# Sequence changes in a minibinder against DsrE

The target was the DsrE protein from Aquificota.

Target sequence: MAKKKVVSIIKSNPFGWKTFEALRQAVGMALDHQVSVVFMRDGVFALTNWNPNLIGVPSFDKSIEALGMLNARIIVNKECLGDRGITKLKDFGVEIEILSKNEICQIINEAEVVITW

Starting binder sequence: MSPAEELLERLENEPDDELVVASIVLMPKEGEPTVVDINLPEGGVGSVEDYEEFAEEVFEIADALIEQASNN

Computed backbone of the complex, before any changes:
């Protein structure tokens, strides 16, 4: 059985519950599938340097580290970072790809399943 | 416009809808994508555990759809 190509898009801001749960689910899918996680719109704030525990949300560090260990791609939209004035991302110790809208469109075009949060 | 371009444009312009937990989009090689929305119940939910349940439901549906595609 070949792996399927799954894209998980996180567009919701990280100050609610969705971002942590979306990342946890992406780790689960990456065990069996080729997963790309794409942060766009206000979802990009998940990758900035702040402490989720201050608002009762578990840290994203373990899920992001696990995605890196499972060779999932972690992608953030370049234009969304620029629009929000974000110039530096938190160092999670894993590769984070900063891609344009057109590059992300190509990734989605090759996906078999897309999940948007 | 391709289905991927249409999806991305929609995601960029769609207002946030707190009642929609997640959407699962099946991307066929030809034809129109199939969209399954997972919504909160009307009136919302009362606890963090309820949000975890909805996220788990999204995972279960996505996993089932991926498995179905693998068998065909």
């Amino acid at each position: 059985m070949a792996k399927k190509k799954v894209v998980s898009i996180i567009k919701s801001n990280p100050f609610g519950w969705k971002t942590f749960e979306a990342l946890r689910q992406a780790v689960g899918m990456a065990l069996d599938h080729q997963v790309s996680v794409v942060f766009m719109r206000d979802g990009v704030f998940a990758l900035t340097n702040w402490n989720p525990n201050l608002i009762g949300v578990p840290s994203f560090d373990k899920s992001i580290e696990a995605l890196g260990m499972l060779n999932a791609r972690i992608i953030v939209n370049k234009e969304c970072l620029g629009d929000r004035g974000i110039t530096k991302l938190k160092d999670f110790g894993v590769e984070i790809e900063i891609l344009s809208k057109n590059e992300i469109c190509q990734i989605i075009n090759e996906a078999e399943v897309v999940i948007t949060w | 416009m391709s289905p991927a371009e249409e999806l991305l444009e929609r995601l960029e312009n769609e207002p946030d809808d707190e009642l929609v937990v997640a959407s699962i989009v099946l991307m066929p090689k030809e034809g129109e994508p199939t969209v399954v929305d997972i919504n909160l119940p009307e009136g919302g939910v009362g606890s963090v555990e309820d949000y975890e349940e909805f996220a788990e439901e999204v995972f279960e549906i996505a996993d089932a759809l991926i498995e179905q595609a693998s068998n065909n």

All structures and binding outcomes described here were computed predictions, not measurements.

## Variant 1: I24R and E52Q

Binder I24, in the strand, lay against target I115, while E52, in the second helix, sat near the like-charged target E21. With I24R and E52Q, the complex was predicted to be far less stable. The binder could not be placed reliably. A charge beside hydrophobic I115 may have outweighed any relief of repulsion, though the changes were not separated.

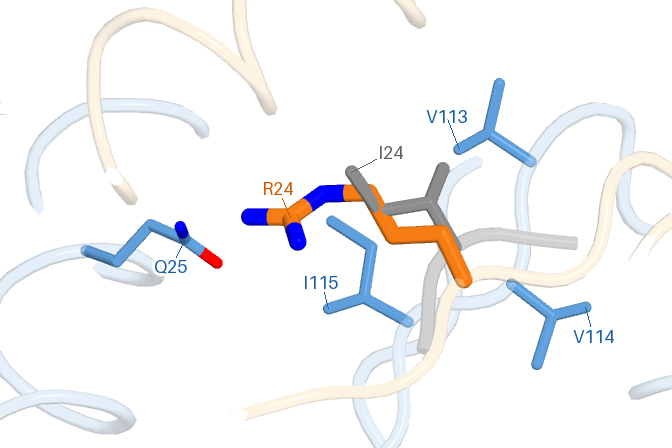
I24R near target V113, V114 and I115, with the old side chain gray, the new one orange and target residues blue. In every panel, a dashed line is a polar contact in that particular model; the description keeps to bonds found in a majority of the models.

## Variant 2: L8D, E14S and E56K

In the binder's first helix, L8 nestled among target M40, K101, I104 and C105. Loop residue E14 made a backbone hydrogen bond to target R41, and second-helix E56 paired with target R24. The variant looked like a worse binder than the parent sequence in the prediction, and its position was uncertain. Plausibly, aspartate suited the largely nonpolar pocket poorly and lysine repelled R24.

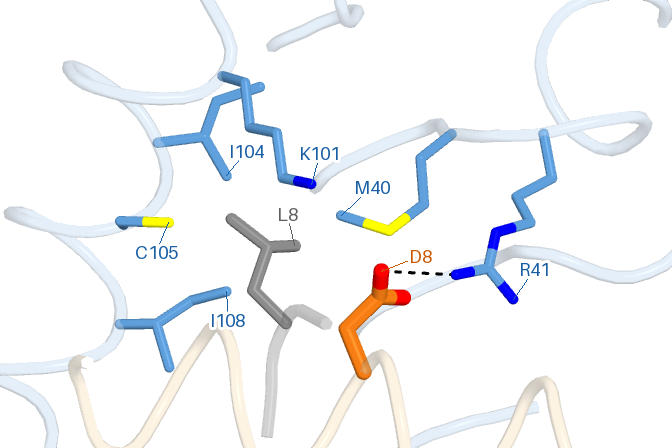
L8D among target M40, K101, I104 and C105.

## Variant 3: F59Y

F59Y added a hydroxyl to a second-helix ring that touched target Q25, G28 and M29. The resulting design was predicted to bind about as tightly as the parent sequence and was not kept. Tyrosine retained Q25 and G28 but lost M29, suggesting some tolerance for polarity here.

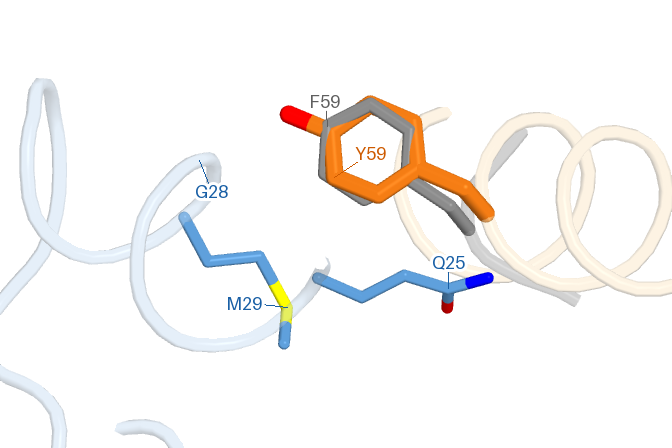
F59Y beside target Q25, G28 and M29.

## Variant 4: E12Y and I66Y

Binder E12, in the first helix, touched target M40 and formed a salt bridge with K101. Second-helix I66 met target K4, H33 and V113. Per the model, the two tyrosines left affinity about the same, and neither was retained. Y12 added target C80 and a hydrogen bond to N77, while Y66 hydrogen-bonded to target E112. These gains may have been offset by losing the salt bridge and the contact between binder I24 and target I115.

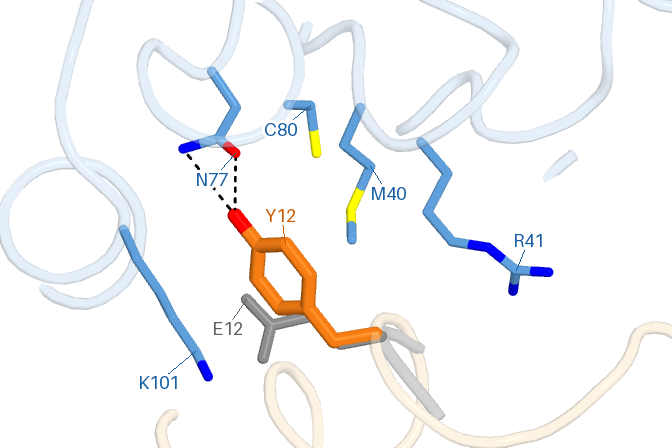
E12Y near target M40, N77, C80 and K101.

## Variant 5: L11V and E67A

First-helix L11 rested against target I9, K11, M40 and T116, and second-helix E67 grazed target M1. According to the structural model, L11V and E67A greatly increased binding, and both entered the parent sequence. V11 kept I9 and K11, binder L8 reached target I108, and binder I66 and A67 gained backbone hydrogen bonds to target K4. Binder E52 also no longer sat close to target E21. The smaller side chains perhaps let the helices settle better, but neither could be credited alone.

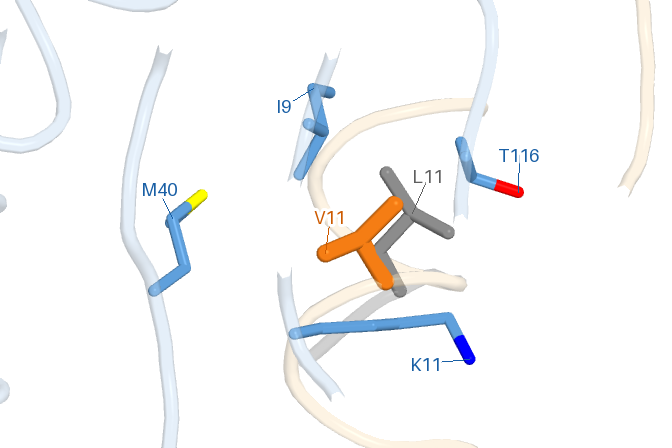
L11V beside target I9, K11, M40 and T116.

## Variant 6: F54D and F59Q

In the second helix, F54 touched target W17 and F59 touched target Q25. Once the binder acquired F54D and F59Q, the modelled complex was about as stable as before, so the parent sequence stood. Both contacts persisted, and Q59 added a hydrogen bond to target R24, which may have compensated for the lost aromatic surface.

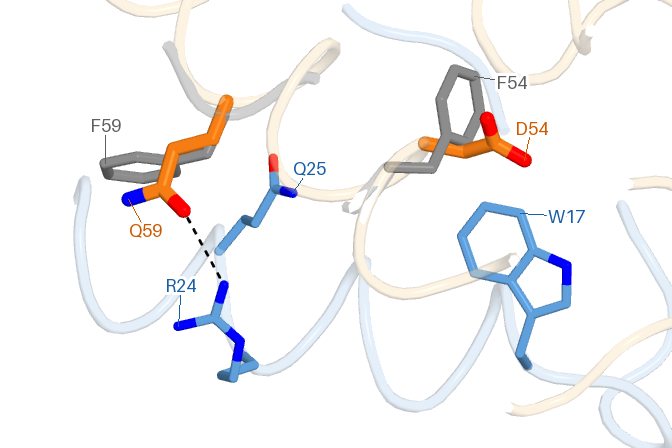
F59Q and F54D with target W17, R24 and Q25.

## Variant 7: A4I and V25K

First-helix A4 sat against target I108 and N109. Strand residue V25 met target V114 through both backbone pairing and packing. This variant looked like a far worse binder than the parent sequence when modelled. I4 touched target C105 and N109, and K25 kept the pairing while hydrogen-bonding to target T116, but binder L7 lost V114. Crowding at position 4, a partly buried charge at 25, or both could have been responsible.

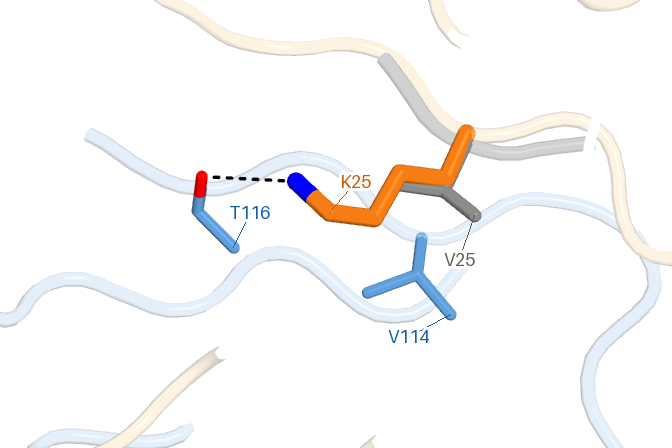
V25K beside target V114 and T116.

## Variant 8: L7E, E12K and A22T

These changes replaced first-helix L7, which touched target V114, E12, which paired with target K101, and strand residue A22, which lay against target W117. The resulting design was predicted to bind far more loosely than the parent sequence. No dependable bound arrangement emerged. Possible causes included charge beside V114, repulsion from K101 and a branched side chain crowding W117.

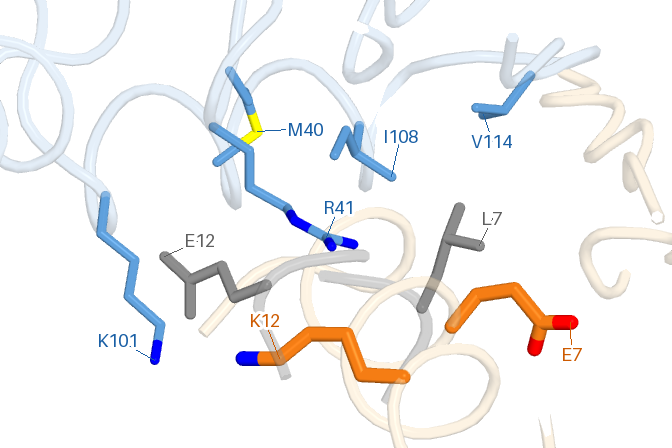
E12K and L7E, laid onto the earlier design's pose, near target M40, K101, I108 and V114.

## Variant 9: A4L

Binder A4, against target I108 and N109, was changed alone to leucine. Per the model, A4L sharply lowered affinity. Leucine kept both contacts, but binder E5 lost target C105, and binder L8 lost target M40 and I104. The extra bulk probably levered the first helix away, which would also fit the variant containing A4I.

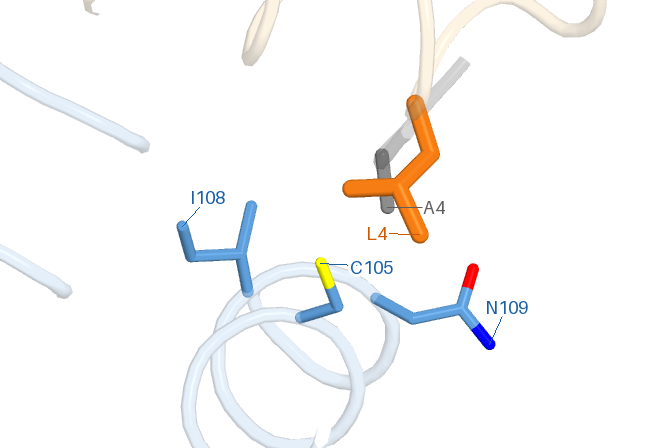
A4L beside target C105, I108 and N109.

## Variant 10: E12M

Methionine replaced binder E12, which leaned on target K101 and formed a salt bridge with it. According to the structural model, E12M increased binding, and it was carried forward. M12 lay against target M40 and C80. A flexible nonpolar chain apparently suited this sulfur-containing patch better than a charged one. Tyrosine had also reached C80 without a net gain, but it was more rigid and had come with another change.

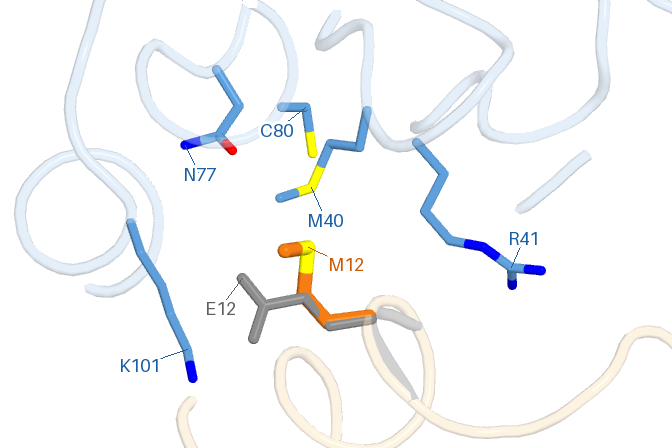
E12M near target M40, C80 and K101.

## Variant 11: F59Q

Binder F59, now touching target Q25 and M29, became glutamine. With F59Q alone, the complex was predicted to be less stable. Q59 kept only Q25, without the hydrogen bond to target R24 seen in variant 6, and binder N71 lost target K4 and E112. That missing compensation might explain the different outcomes, although the earlier variant also had F54D and lacked E12M.

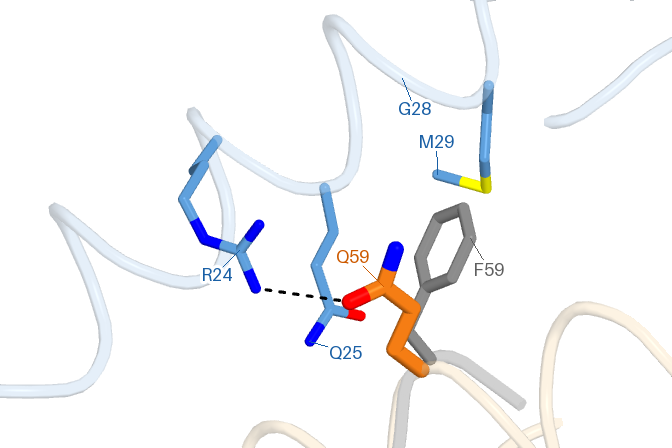
F59Q near target R24, Q25 and M29.

## Variant 12: A22K and E56W

Strand residue A22 rested on target W117, while second-helix E56 only brushed target R24. In the prediction, the variant looked like a much worse binder than the parent sequence. K22 touched target I115 and W117 and hydrogen-bonded to Q25, whereas W56 found no lasting partner. Binder I24 lost I115 and binder V58 lost W117, suggesting that the long lysine displaced its nonpolar neighbors.

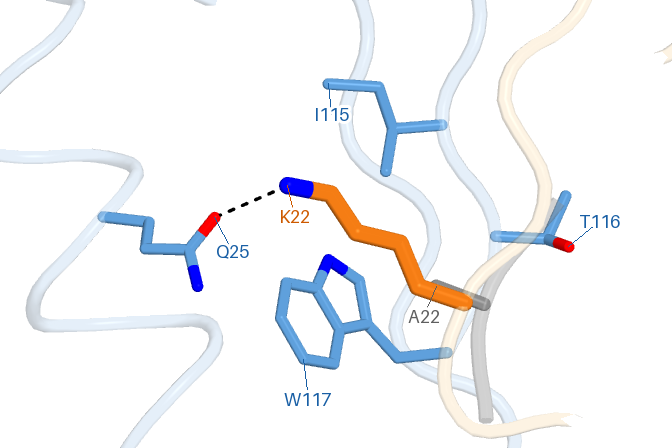
A22K among target Q25, I115 and W117.

## Variant 13: A62L

A62L enlarged a second-helix residue that scarcely reached target M29 and I115. The resulting design was predicted to bind more tightly and became the parent sequence. L62 pressed against target Q25 and I115, and binder V21 gained target W117, although binder A55, V58 and F59 gave up some packing. Leucine probably filled space that alanine had left empty.

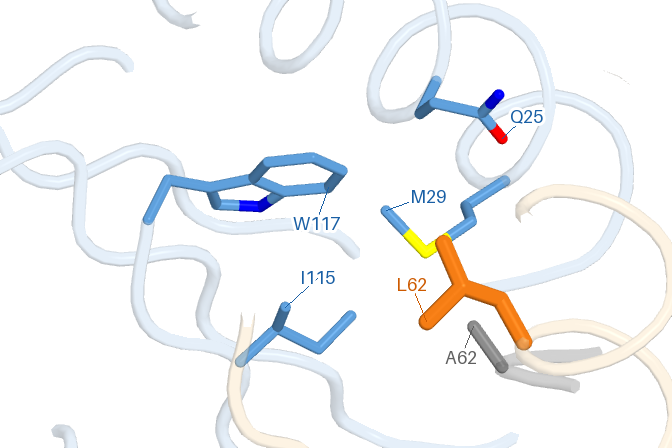
A62L among target Q25, M29, I115 and W117.

## Variant 14: L26F, V58S and L62K

Strand residue L26 touched target V113. In the second helix, V58 skimmed target Q25 and W117, and L62 met target Q25 and I115. Per the model, the three changes greatly lowered affinity. F26 kept V113, S58 made no consistent contact, and K62 hydrogen-bonded to Q25 while still lying on I115. Binder I24 lost I115, as it had with A22K, so lysine in this nonpolar cluster was a plausible but unisolated cause.

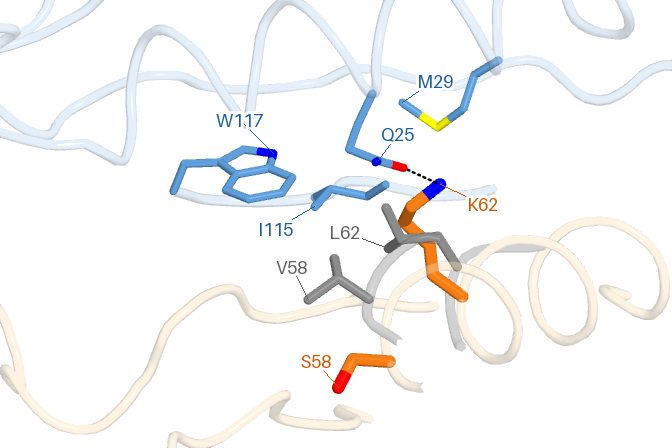
L62K and V58S near target Q25, I115 and W117.

## Variant 15: L8F, D16W and A55Q

Binder L8 occupied the pocket around target M40, I104 and I108. Loop residue D16 formed salt bridges with target K11 and R41, and second-helix A55 made a backbone hydrogen bond to target Q25. According to the structural model, these changes strongly decreased binding. F8 kept leucine's partners, Q55 hydrogen-bonded to target E21, and W16 touched only target S12. Losing the salt bridges seemed the likeliest cost, though crowding by F8 or Q55 remained possible.

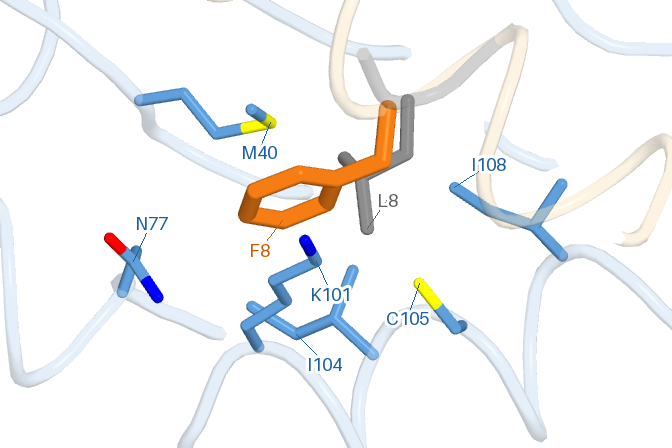
L8F among target M40, K101, I104, C105 and I108.

## Variant 16: I24V, V48D and E60R

Strand residue I24 lay against target I115, while second-helix V48 and E60 had no persistent target partners. With all three changes, the complex was predicted to be more stable, and the variant became the parent sequence. V24 kept I115, D48 and R60 still made no regular contact, and binder E52 gained a salt bridge with target R24. Valine's preference for strands or the redistributed charge may have helped, but the contacts did not establish which change mattered.

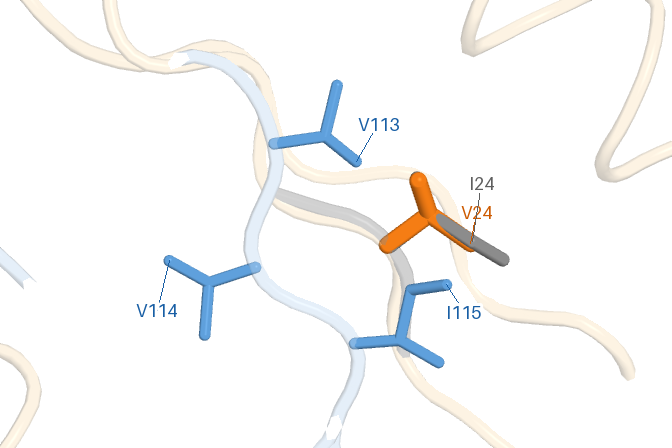
I24V beside target V113, V114 and I115.

## Variant 17: D16N, V58R and A69T

Binder D16 bridged target K11 and R41, V58 lightly touched target Q25 and W117, and A69, in the terminal loop, made a backbone hydrogen bond to target K4. The modelled variant looked like a far worse binder than the parent sequence. N16 hydrogen-bonded to target K11 and S12, R58 grazed W117, and T69 met target K4 and V113. Binder V24 lost target I115, and binder L62 lost W117. As with D16W, removing the negative charge was probably costly, though disturbed packing may have contributed.

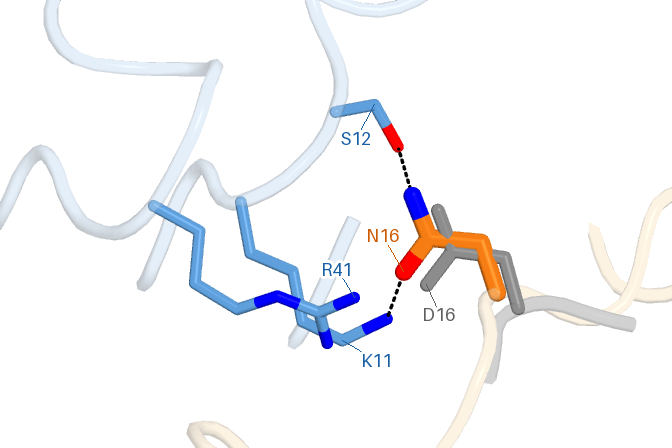
D16N near target K11, S12 and R41.

## The final design and what the predictions favored

The best design was variant 16, carrying L11V, E12M, I24V, V48D, E60R, A62L and E67A. It was predicted to bind far better than the start, with a confidently modelled interface.

Final sequence: MSPAEELLERVMNEPDDELVVASVVLMPKEGEPTVVDINLPEGGVGSDEDYEEFAEEVFRILDALIAQASNN

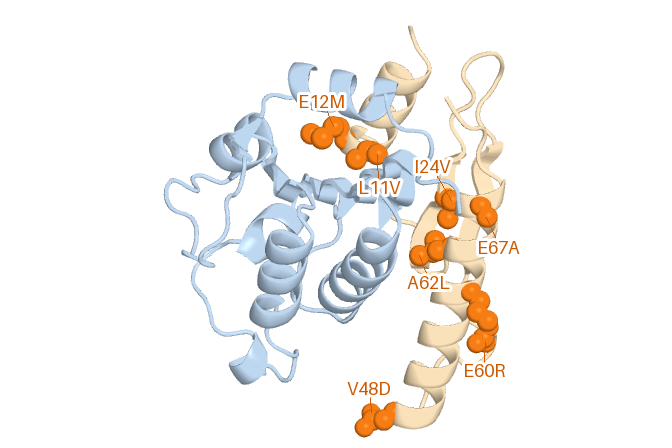
The whole final complex, with the target pale blue, the binder pale orange and side chains that differ from the start as orange spheres.

The predictions favored a binder strand whose S23 and V25, followed by M27, paired backbone to backbone with target T116, V114 and E112. Compact nonpolar side chains suited binder positions 22, 24 and 25, and leucine at 62 extended the packing on target I115 and W117. Binder I66 covered target V113 and its neighbors, with backbone hydrogen bonds to target K4 nearby.

On the binder's first helix, the favored pattern was a small alanine at 4, leucines at 7 and 8, valine at 11 (tested only with E67A) and methionine at 12, against target M40 and C80. In the following loop, aspartate at 16 complemented target K11 and R41. Binder position 59 accepted either phenylalanine or tyrosine, while glutamine's effect depended on context.

The clearest thing to avoid was bulk at binder position 4. Variants with several changes also argued against removing the charge at 16 or placing charges at 7, 8, 22, 24, 25 or 62, even where the new side chain gained a hydrogen bond.